Shaping a minibinder for a Knr4/Smi1-like protein

This site on a Knr4/Smi1-like domain-containing protein from Bacteroidales mixes aromatic rings with acidic side chains. A binder must cover the greasy surfaces without stranding nearby charges away from water or a partner.

Target sequence: MIGTPASDEQVLCAEQELGVKFSSDYIDFIKNFGTAYAGMMINALDGNENVVEETKSLREVHPEVTDTYVISDDGSGNPIMINSKGEVEIYYHDSDAEIKTIAPSLEQYIEDNFPEW

Starting minibinder, 82 residues: LSKSRFRFMVLLAKVQVHFIVKEVIQDEKLAKEYMDILKNSDDLNKILYIIQQVLKEKNITKEQREYAEFVEKNIKELIKEQ

Co-folded model of the target and the binder:
């Protein structure tokens, strides 16, 4: 079952609260599904572990992280984020705060991973 | 922009159909066959056919039927935009 689809007003409020601009593919995803699985659990604006709460939690521990938002994790506690360019990144906070790009966009991530489901 | 969004909407439709197939189609071989089609094709008529088979399942719940009808409607709208 998919989550609760986000509204345009909810998207705008979340962007203002986090000081970011969501990428258009993330907006399309959350407006169609809300929180849903697409190769990983992608957190939207619904529920307790939503993108706003998860991003704030990361920034409390790592205040240098200011231009990304946390949409998922790798199952090992490493956040997966989207940056201001729309790239999907993983934050290895246990490995000297290393950030790696795992896809050029959320759309590309889903497209690349869908055949493996 | 409109063409790029269309392509992504087709991908999301495939994702929606994939998950409802997994929930509703109890025949594991048939479910895998449908999911393999979704992985290998962007043909909206094939995608539409699959969601229509889901809607024919006798064990589909009211909530699953409502969701599948929503997905079917979205796919039909995408076909009109082709």
């Amino acid at each position: 079952m998919i989550g609760t689809p986000a509204s345009d007003e909810q998207v705008l409020c979340a962007e203002q609260e986090l000081g970011v601009k969501f990428s258009s593919d993330y907006i399309d995803f959350i407006k169609n599904f809300g929180t849903a699985y697409a190769g990983m659990m992608i957190n939207a604006l619904d529920g307790n572990e939503n993108v706003v709460e998860e991003t704030k939690s990361l920034r409390e521990v790592h205040p240098e992280v200011t231009d990304t938002y946390v949409i998922s994790d790798d199952g090992s506690g490493n956040p997966i984020m989207i940056n201001s360019k729309g790239e999907v990144e993983i934050y290895y906070h246990d490995s000297d705060a290393e950030i790696k790009t795992i896809a050029p966009s959320l759309e590309q991530y889903i497209e690349d991973n869908f055949p493996e489901w | 922009l409109s063409k790029s969004r269309f392509r992504f909407m087709v991908l999301l439709a495939k994702v929606q159909v994939h998950f409802i197939v997994k929930e509703v189609i109890q025949d594991e071989k048939l479910a895998k066959e449908y999911m393999d089609i979704l992985k290998n094709s962007d043909d909206l008529n094939k995608i539409l056919y699959i969601i229509q088979q889901v809607l024919k399942e006798k064990n589909i719940t009211k909530e699953q039927r409502e969701y599948a009808e929503f997905v079917e409607k979205n796919i039909k709208e995408l076909i009109k935009e082709q």

All structures and binding effects here are computed predictions, not laboratory measurements. Each mutant is compared with its parent, the best design so far. Residues belong to the binder unless assigned to the target.

Problem: Would Val15Trp make the binder bind any differently?

Solution: Yes, more weakly in the prediction, so Val15 stays. In helix 1, valine meets target Phe33, Phe114 and Trp117. Tryptophan reaches target Tyr37, Ala38 and Ile110 but loses Trp117, while binder His18 and Phe19 each lose an aromatic partner. Its bulk probably disturbs the neighbouring packing.

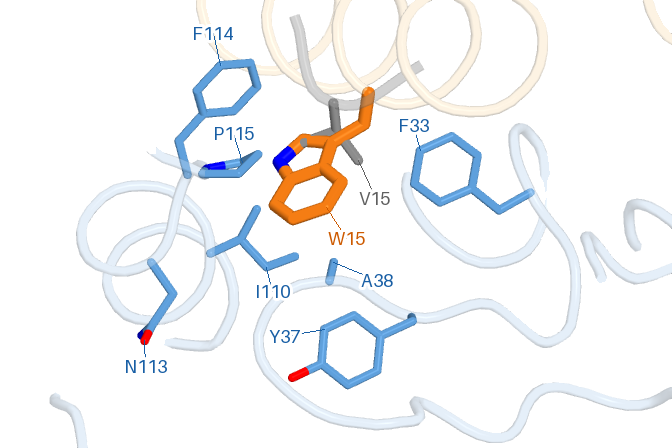
Val15Trp near target Phe33, Tyr37 and Phe114, with the old side chain gray, the new orange and target residues blue. Only one of the repeated predictions is pictured each time, with dashes for its possible hydrogen bonds; the discussion ignores those that don't recur across predictions.

Problem: Is binding worse or better with Leu11Tyr+Tyr67Asn?

Solution: Far worse, as predicted, and both are discarded. Leu11 originally lies against target Ile110, Glu111 and Phe114, and Tyr67, in helix 4, against target Ile2. The mutant cannot be placed reliably, so its contacts offer no explanation.

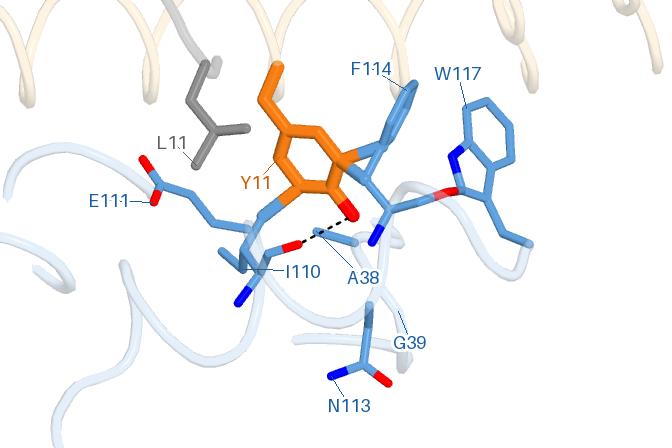
Leu11Tyr near target Ile110, Glu111 and Phe114.

Problem: How does Leu12Thr+Lys14Arg+Glu66Lys alter recognition of the target?

Solution: Predicted recognition improves, making this the parent. Position 12 still meets target Phe29 and Phe33, and position 14 target Phe114. Gln16 gains a hydrogen bond to the target's Tyr37 backbone. Position 66 has no lasting contact before or after, though a positive charge may suit this acidic target. This mutant alone cannot apportion credit.

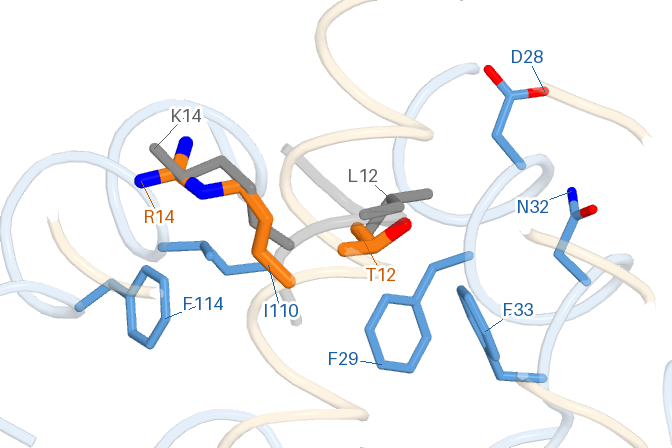
Leu12Thr+Lys14Arg near target Phe29, Phe33 and Phe114.

Problem: Does Phe70Lys leave binding intact?

Solution: No, it severely impairs predicted binding, so Phe70 stays. Its ring, on helix 4, rests against target Pro5, Asn32 and Phe33, whereas lysine finds no stable partner. Gln16 also loses its backbone hydrogen bond. In this parent, the lost packing apparently goes uncompensated.

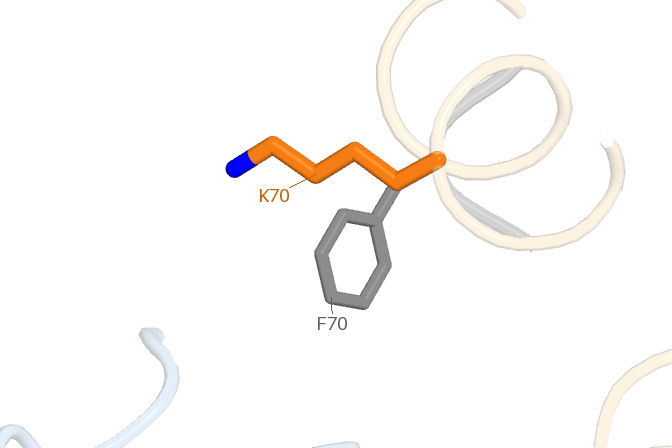
Phe70Lys, with the old binder laid onto the new pose and no target residue near enough to draw.

Problem: Would Gln16Trp change how strongly the binder binds?

Solution: Yes, predicted binding is much weaker, and Gln16 stays. Tryptophan keeps contact with target Phe33 and adds Ile2 and Ala36, but gives up the bond to the target's Tyr37 backbone. Extra nonpolar surface seems a poor exchange for that polar link.

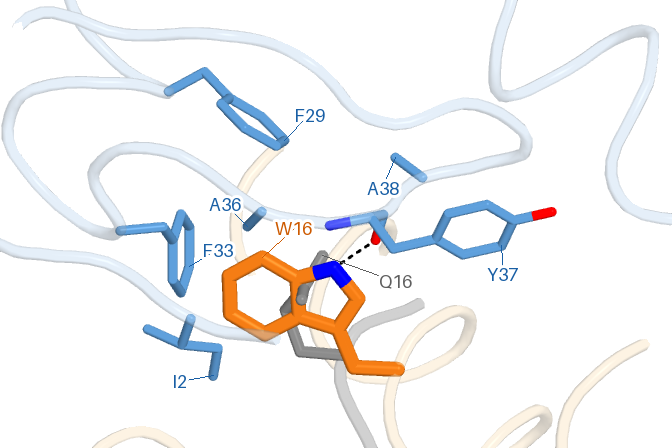
Gln16Trp near target Ile2, Phe33 and Tyr37.

Problem: Is binding worse or better with Lys66Glu?

Solution: Far worse in the prediction, so Lys66 stays. This reversal isolates one of the earlier three substitutions. Neither side chain holds a target contact, although Phe8 and Met9 now lose target Asp28. Longer-range repulsion between glutamate and the acidic target is a plausible cause.

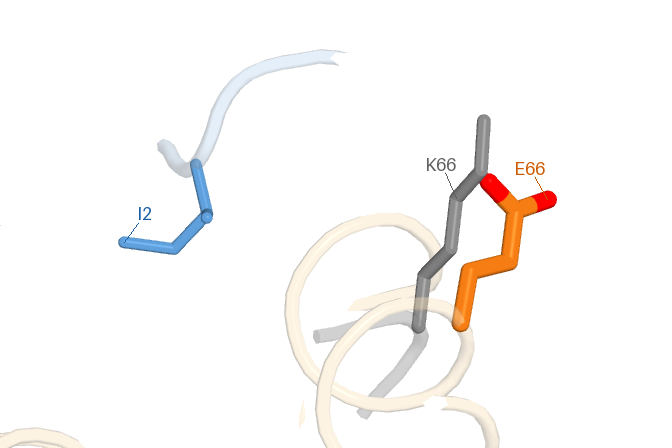
Lys66Glu with target Ile2.

Problem: How does Phe8Lys alter recognition?

Solution: Modelled recognition worsens greatly, and Phe8 stays. The ring spans target Asp25, Asp28, Phe29, Glu107 and Ile110. Lysine retains only target Asp28 and Glu107, forming a salt bridge with the former, and the binder shifts. Even among acids, broad packing appears to matter more here than an added charge pair.

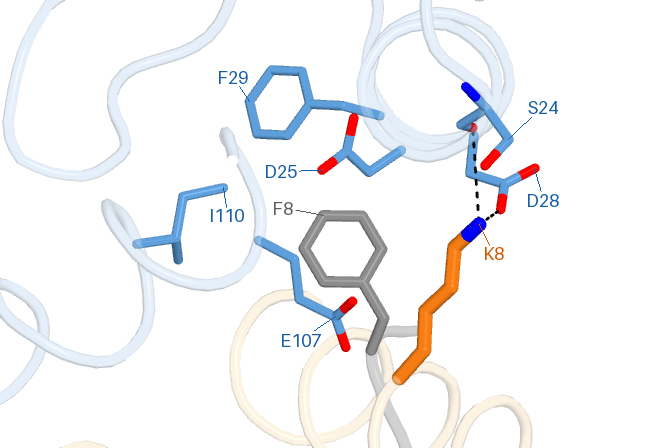
Phe8Lys near target Asp25, Asp28 and Glu107.

Problem: Does Arg5Leu+Met9Ser+Arg14Met leave binding intact?

Solution: No, predicted binding falls sharply, and the parent stands. There, Arg5 forms a salt bridge with target Asp28, Met9 meets target Asp28 and Asn32, and Arg14 meets target Phe114. No dependable arrangement emerges for the mutant. Losing two positive charges and methionine's reach could all contribute.

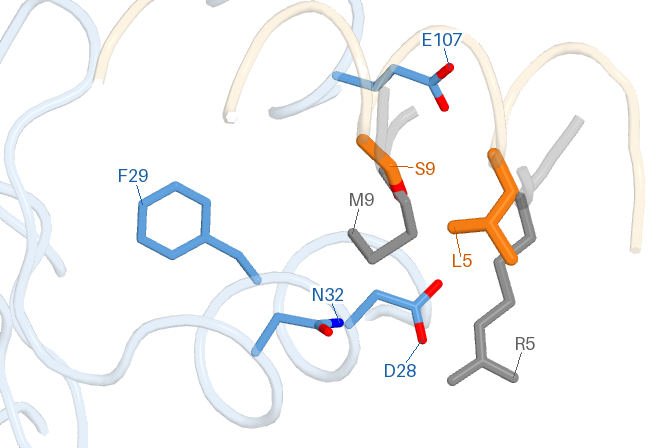
Arg5Leu+Met9Ser near target Asp28 and Asn32.

Problem: Would Val15Ala+His18Gln+Glu63Arg bind any differently from the parent?

Solution: Yes, far more weakly by prediction, so it is dropped. In the parent, Val15 and His18 both lie against target Phe114 and Trp117, while Glu63 has no persistent partner. Reduced coverage of those rings may matter, but the mutant's position is too uncertain to tell.

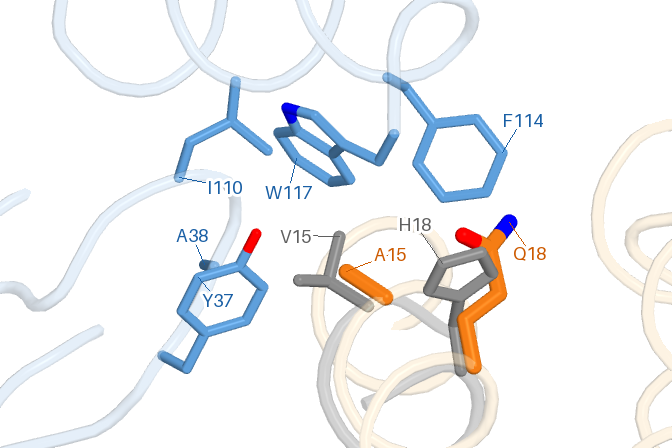
Val15Ala+His18Gln near target Phe114 and Trp117.

Problem: Is binding worse or better with Arg14Ala+Lys39Ala?

Solution: Much worse, as computed, and neither is kept. Ala14 still meets target Phe114. Lys39, in helix 2, lies against target Phe114 and Pro115 and hydrogen-bonds to the latter's backbone, whereas Ala39 only grazes Phe114. The missing bond and reduced positive charge are both possible causes.

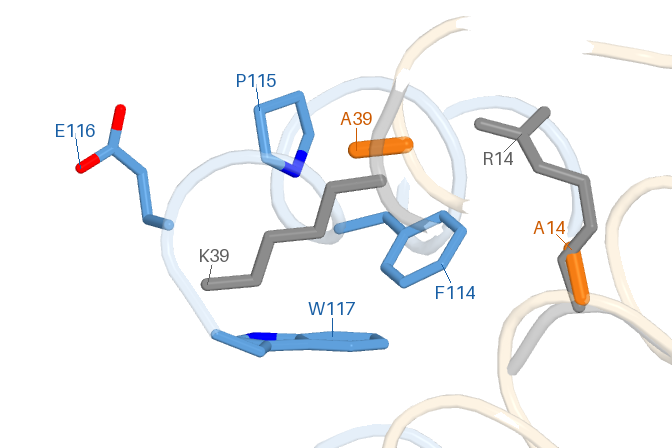
Arg14Ala+Lys39Ala near target Phe114 and Pro115.

Problem: How does Ala13His alter recognition?

Solution: Predicted recognition improves, and His13 joins the parent. Alanine scarcely reaches target Phe33, while histidine settles against it. Farther along helix 1, His18 gains a hydrogen bond to the target's Trp117 backbone, and Phe19 gains target Gly39 and Trp117. The larger side chain may seat the helix better. Meanwhile, Phe70 loses target Pro5 and Phe33.

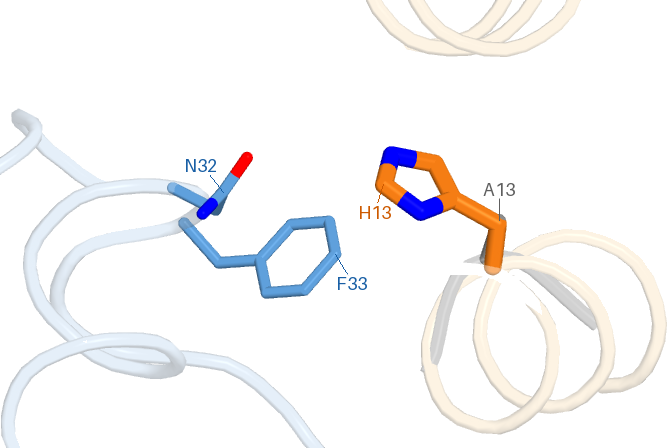
Ala13His near target Asn32 and Phe33.

Problem: Does Phe8Val+His13Val leave binding intact?

Solution: No, it impairs predicted binding and is set aside. Val13 still meets target Phe33, but Val8 keeps only target Glu107 from the ring's broad footprint, and His18 loses its backbone bond. Valine may be too short at position 8, though the two effects cannot be separated.

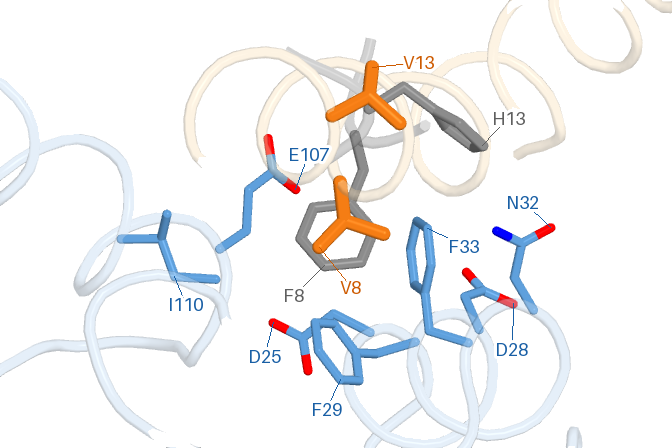
Phe8Val+His13Val near target Asp28, Phe33 and Glu107.

Problem: Would Val15Ala+His18Tyr change the binder's hold?

Solution: Yes, the predicted hold is far weaker, so the parent stands. Both positions keep target Phe114 but lose Trp117. Tyr18 bonds to the target's Pro115 backbone, while Lys39 loses its own bond there. The new link may merely displace an existing one.

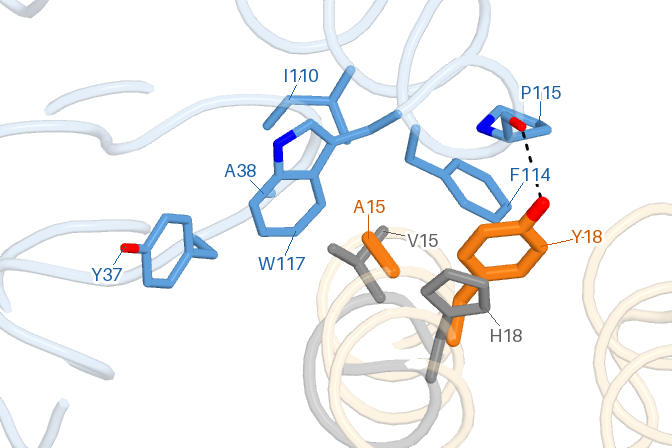
Val15Ala+His18Tyr near target Phe114, Pro115 and Trp117.

Problem: Is binding worse or better with Tyr67Glu+Phe70Lys?

Solution: Better in the prediction, and both are carried forward. Glu67 preserves tyrosine's contacts with target Met1 and Ile2 and adds a hydrogen bond to the Ile2 backbone. Lys70 only brushes target Gly3, Pro5 and Asn32. Phe70Lys alone fares badly in an earlier parent, but here the ring meets only target Ile2. It may have become dispensable, or Glu67 may compensate.

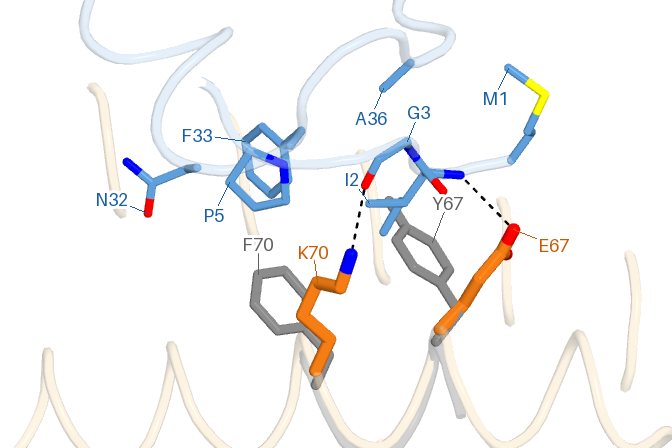
Tyr67Glu+Phe70Lys near target Met1, Ile2 and Pro5.

Problem: How does Arg5Leu+Ile20Val alter recognition?

Solution: Computed recognition worsens greatly, and neither is kept. Leucine hardly reaches target Asp28 and cannot replace arginine's salt bridge. His18 also loses its packing against target Trp117. Position 20 has no lasting target contact either way, so the bridge is the likelier cause, though an effect within the binder remains possible.

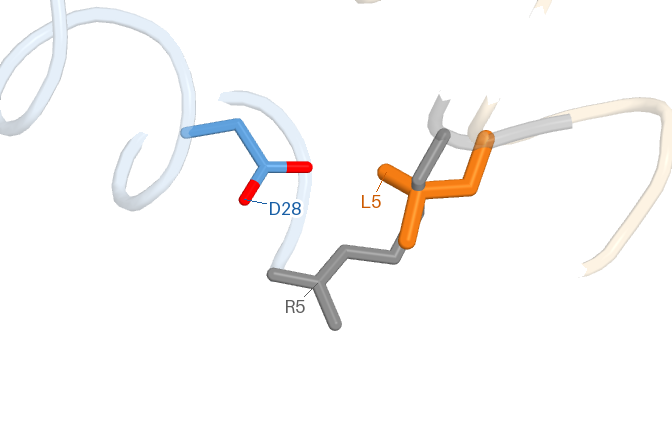
Arg5Leu near target Asp28.

Problem: Does Leu11Phe+Gln16Met leave binding intact?

Solution: No, predicted binding suffers badly, and the parent stands. Phe11 meets target Ile110 and Glu111, as leucine does. Met16 adds target Phe29 and Ala38 but loses the Tyr37 backbone bond, and binder His18 loses its backbone bond too. As with Gln16Trp, polar links seem hard to replace, although Phe11's bulk may contribute.

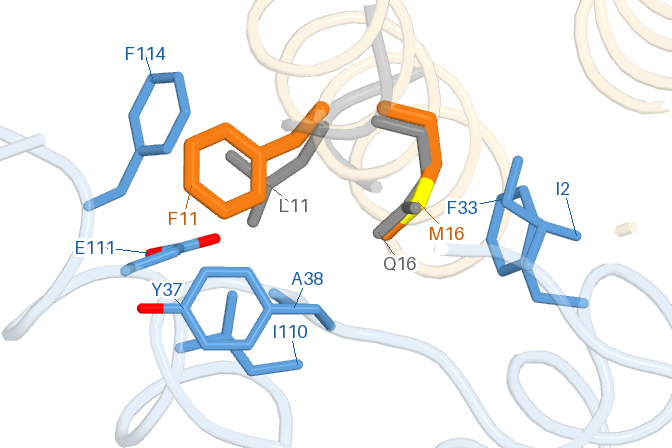
Leu11Phe+Gln16Met near target Phe33, Tyr37, Ile110 and Glu111.

The best design overall carries Leu12Thr+Ala13His+Lys14Arg+Glu66Lys+Tyr67Glu+Phe70Lys. It is predicted to bind far better than the starting design, with a confidently modelled interface.

Final sequence: LSKSRFRFMVLTHRVQVHFIVKEVIQDEKLAKEYMDILKNSDDLNKILYIIQQVLKEKNITKEQRKEAEKVEKNIKELIKEQ

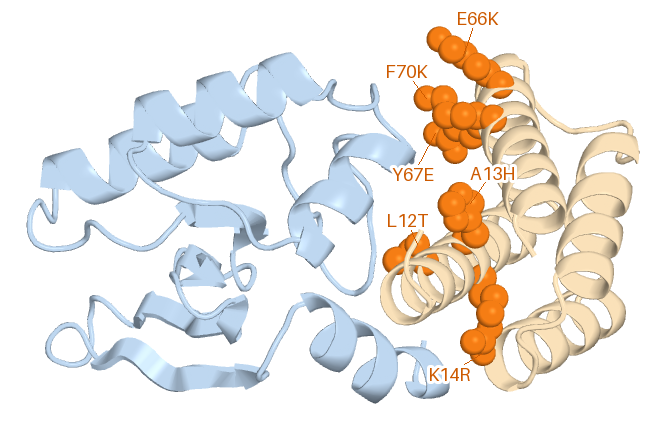
The final complex, with the target pale blue, the binder pale orange and changed side chains as orange spheres.

The predictions favor an interface carried by helix 1, with a broad ring at position 8 and compact Val15 beside His18 and Phe19 against target Trp117. Thr12 and His13 cover target Phe33, and Leu11 meets target Ile110. Around this packing, they favor hydrogen bonds from Gln16, His18, Lys39 and Glu67 to the target's loop backbone, a salt bridge from Arg5 to target Asp28, and lysine over glutamate at position 66. They disfavor great bulk at position 15, losing the ring at position 8, and trading the polar links for nonpolar side chains.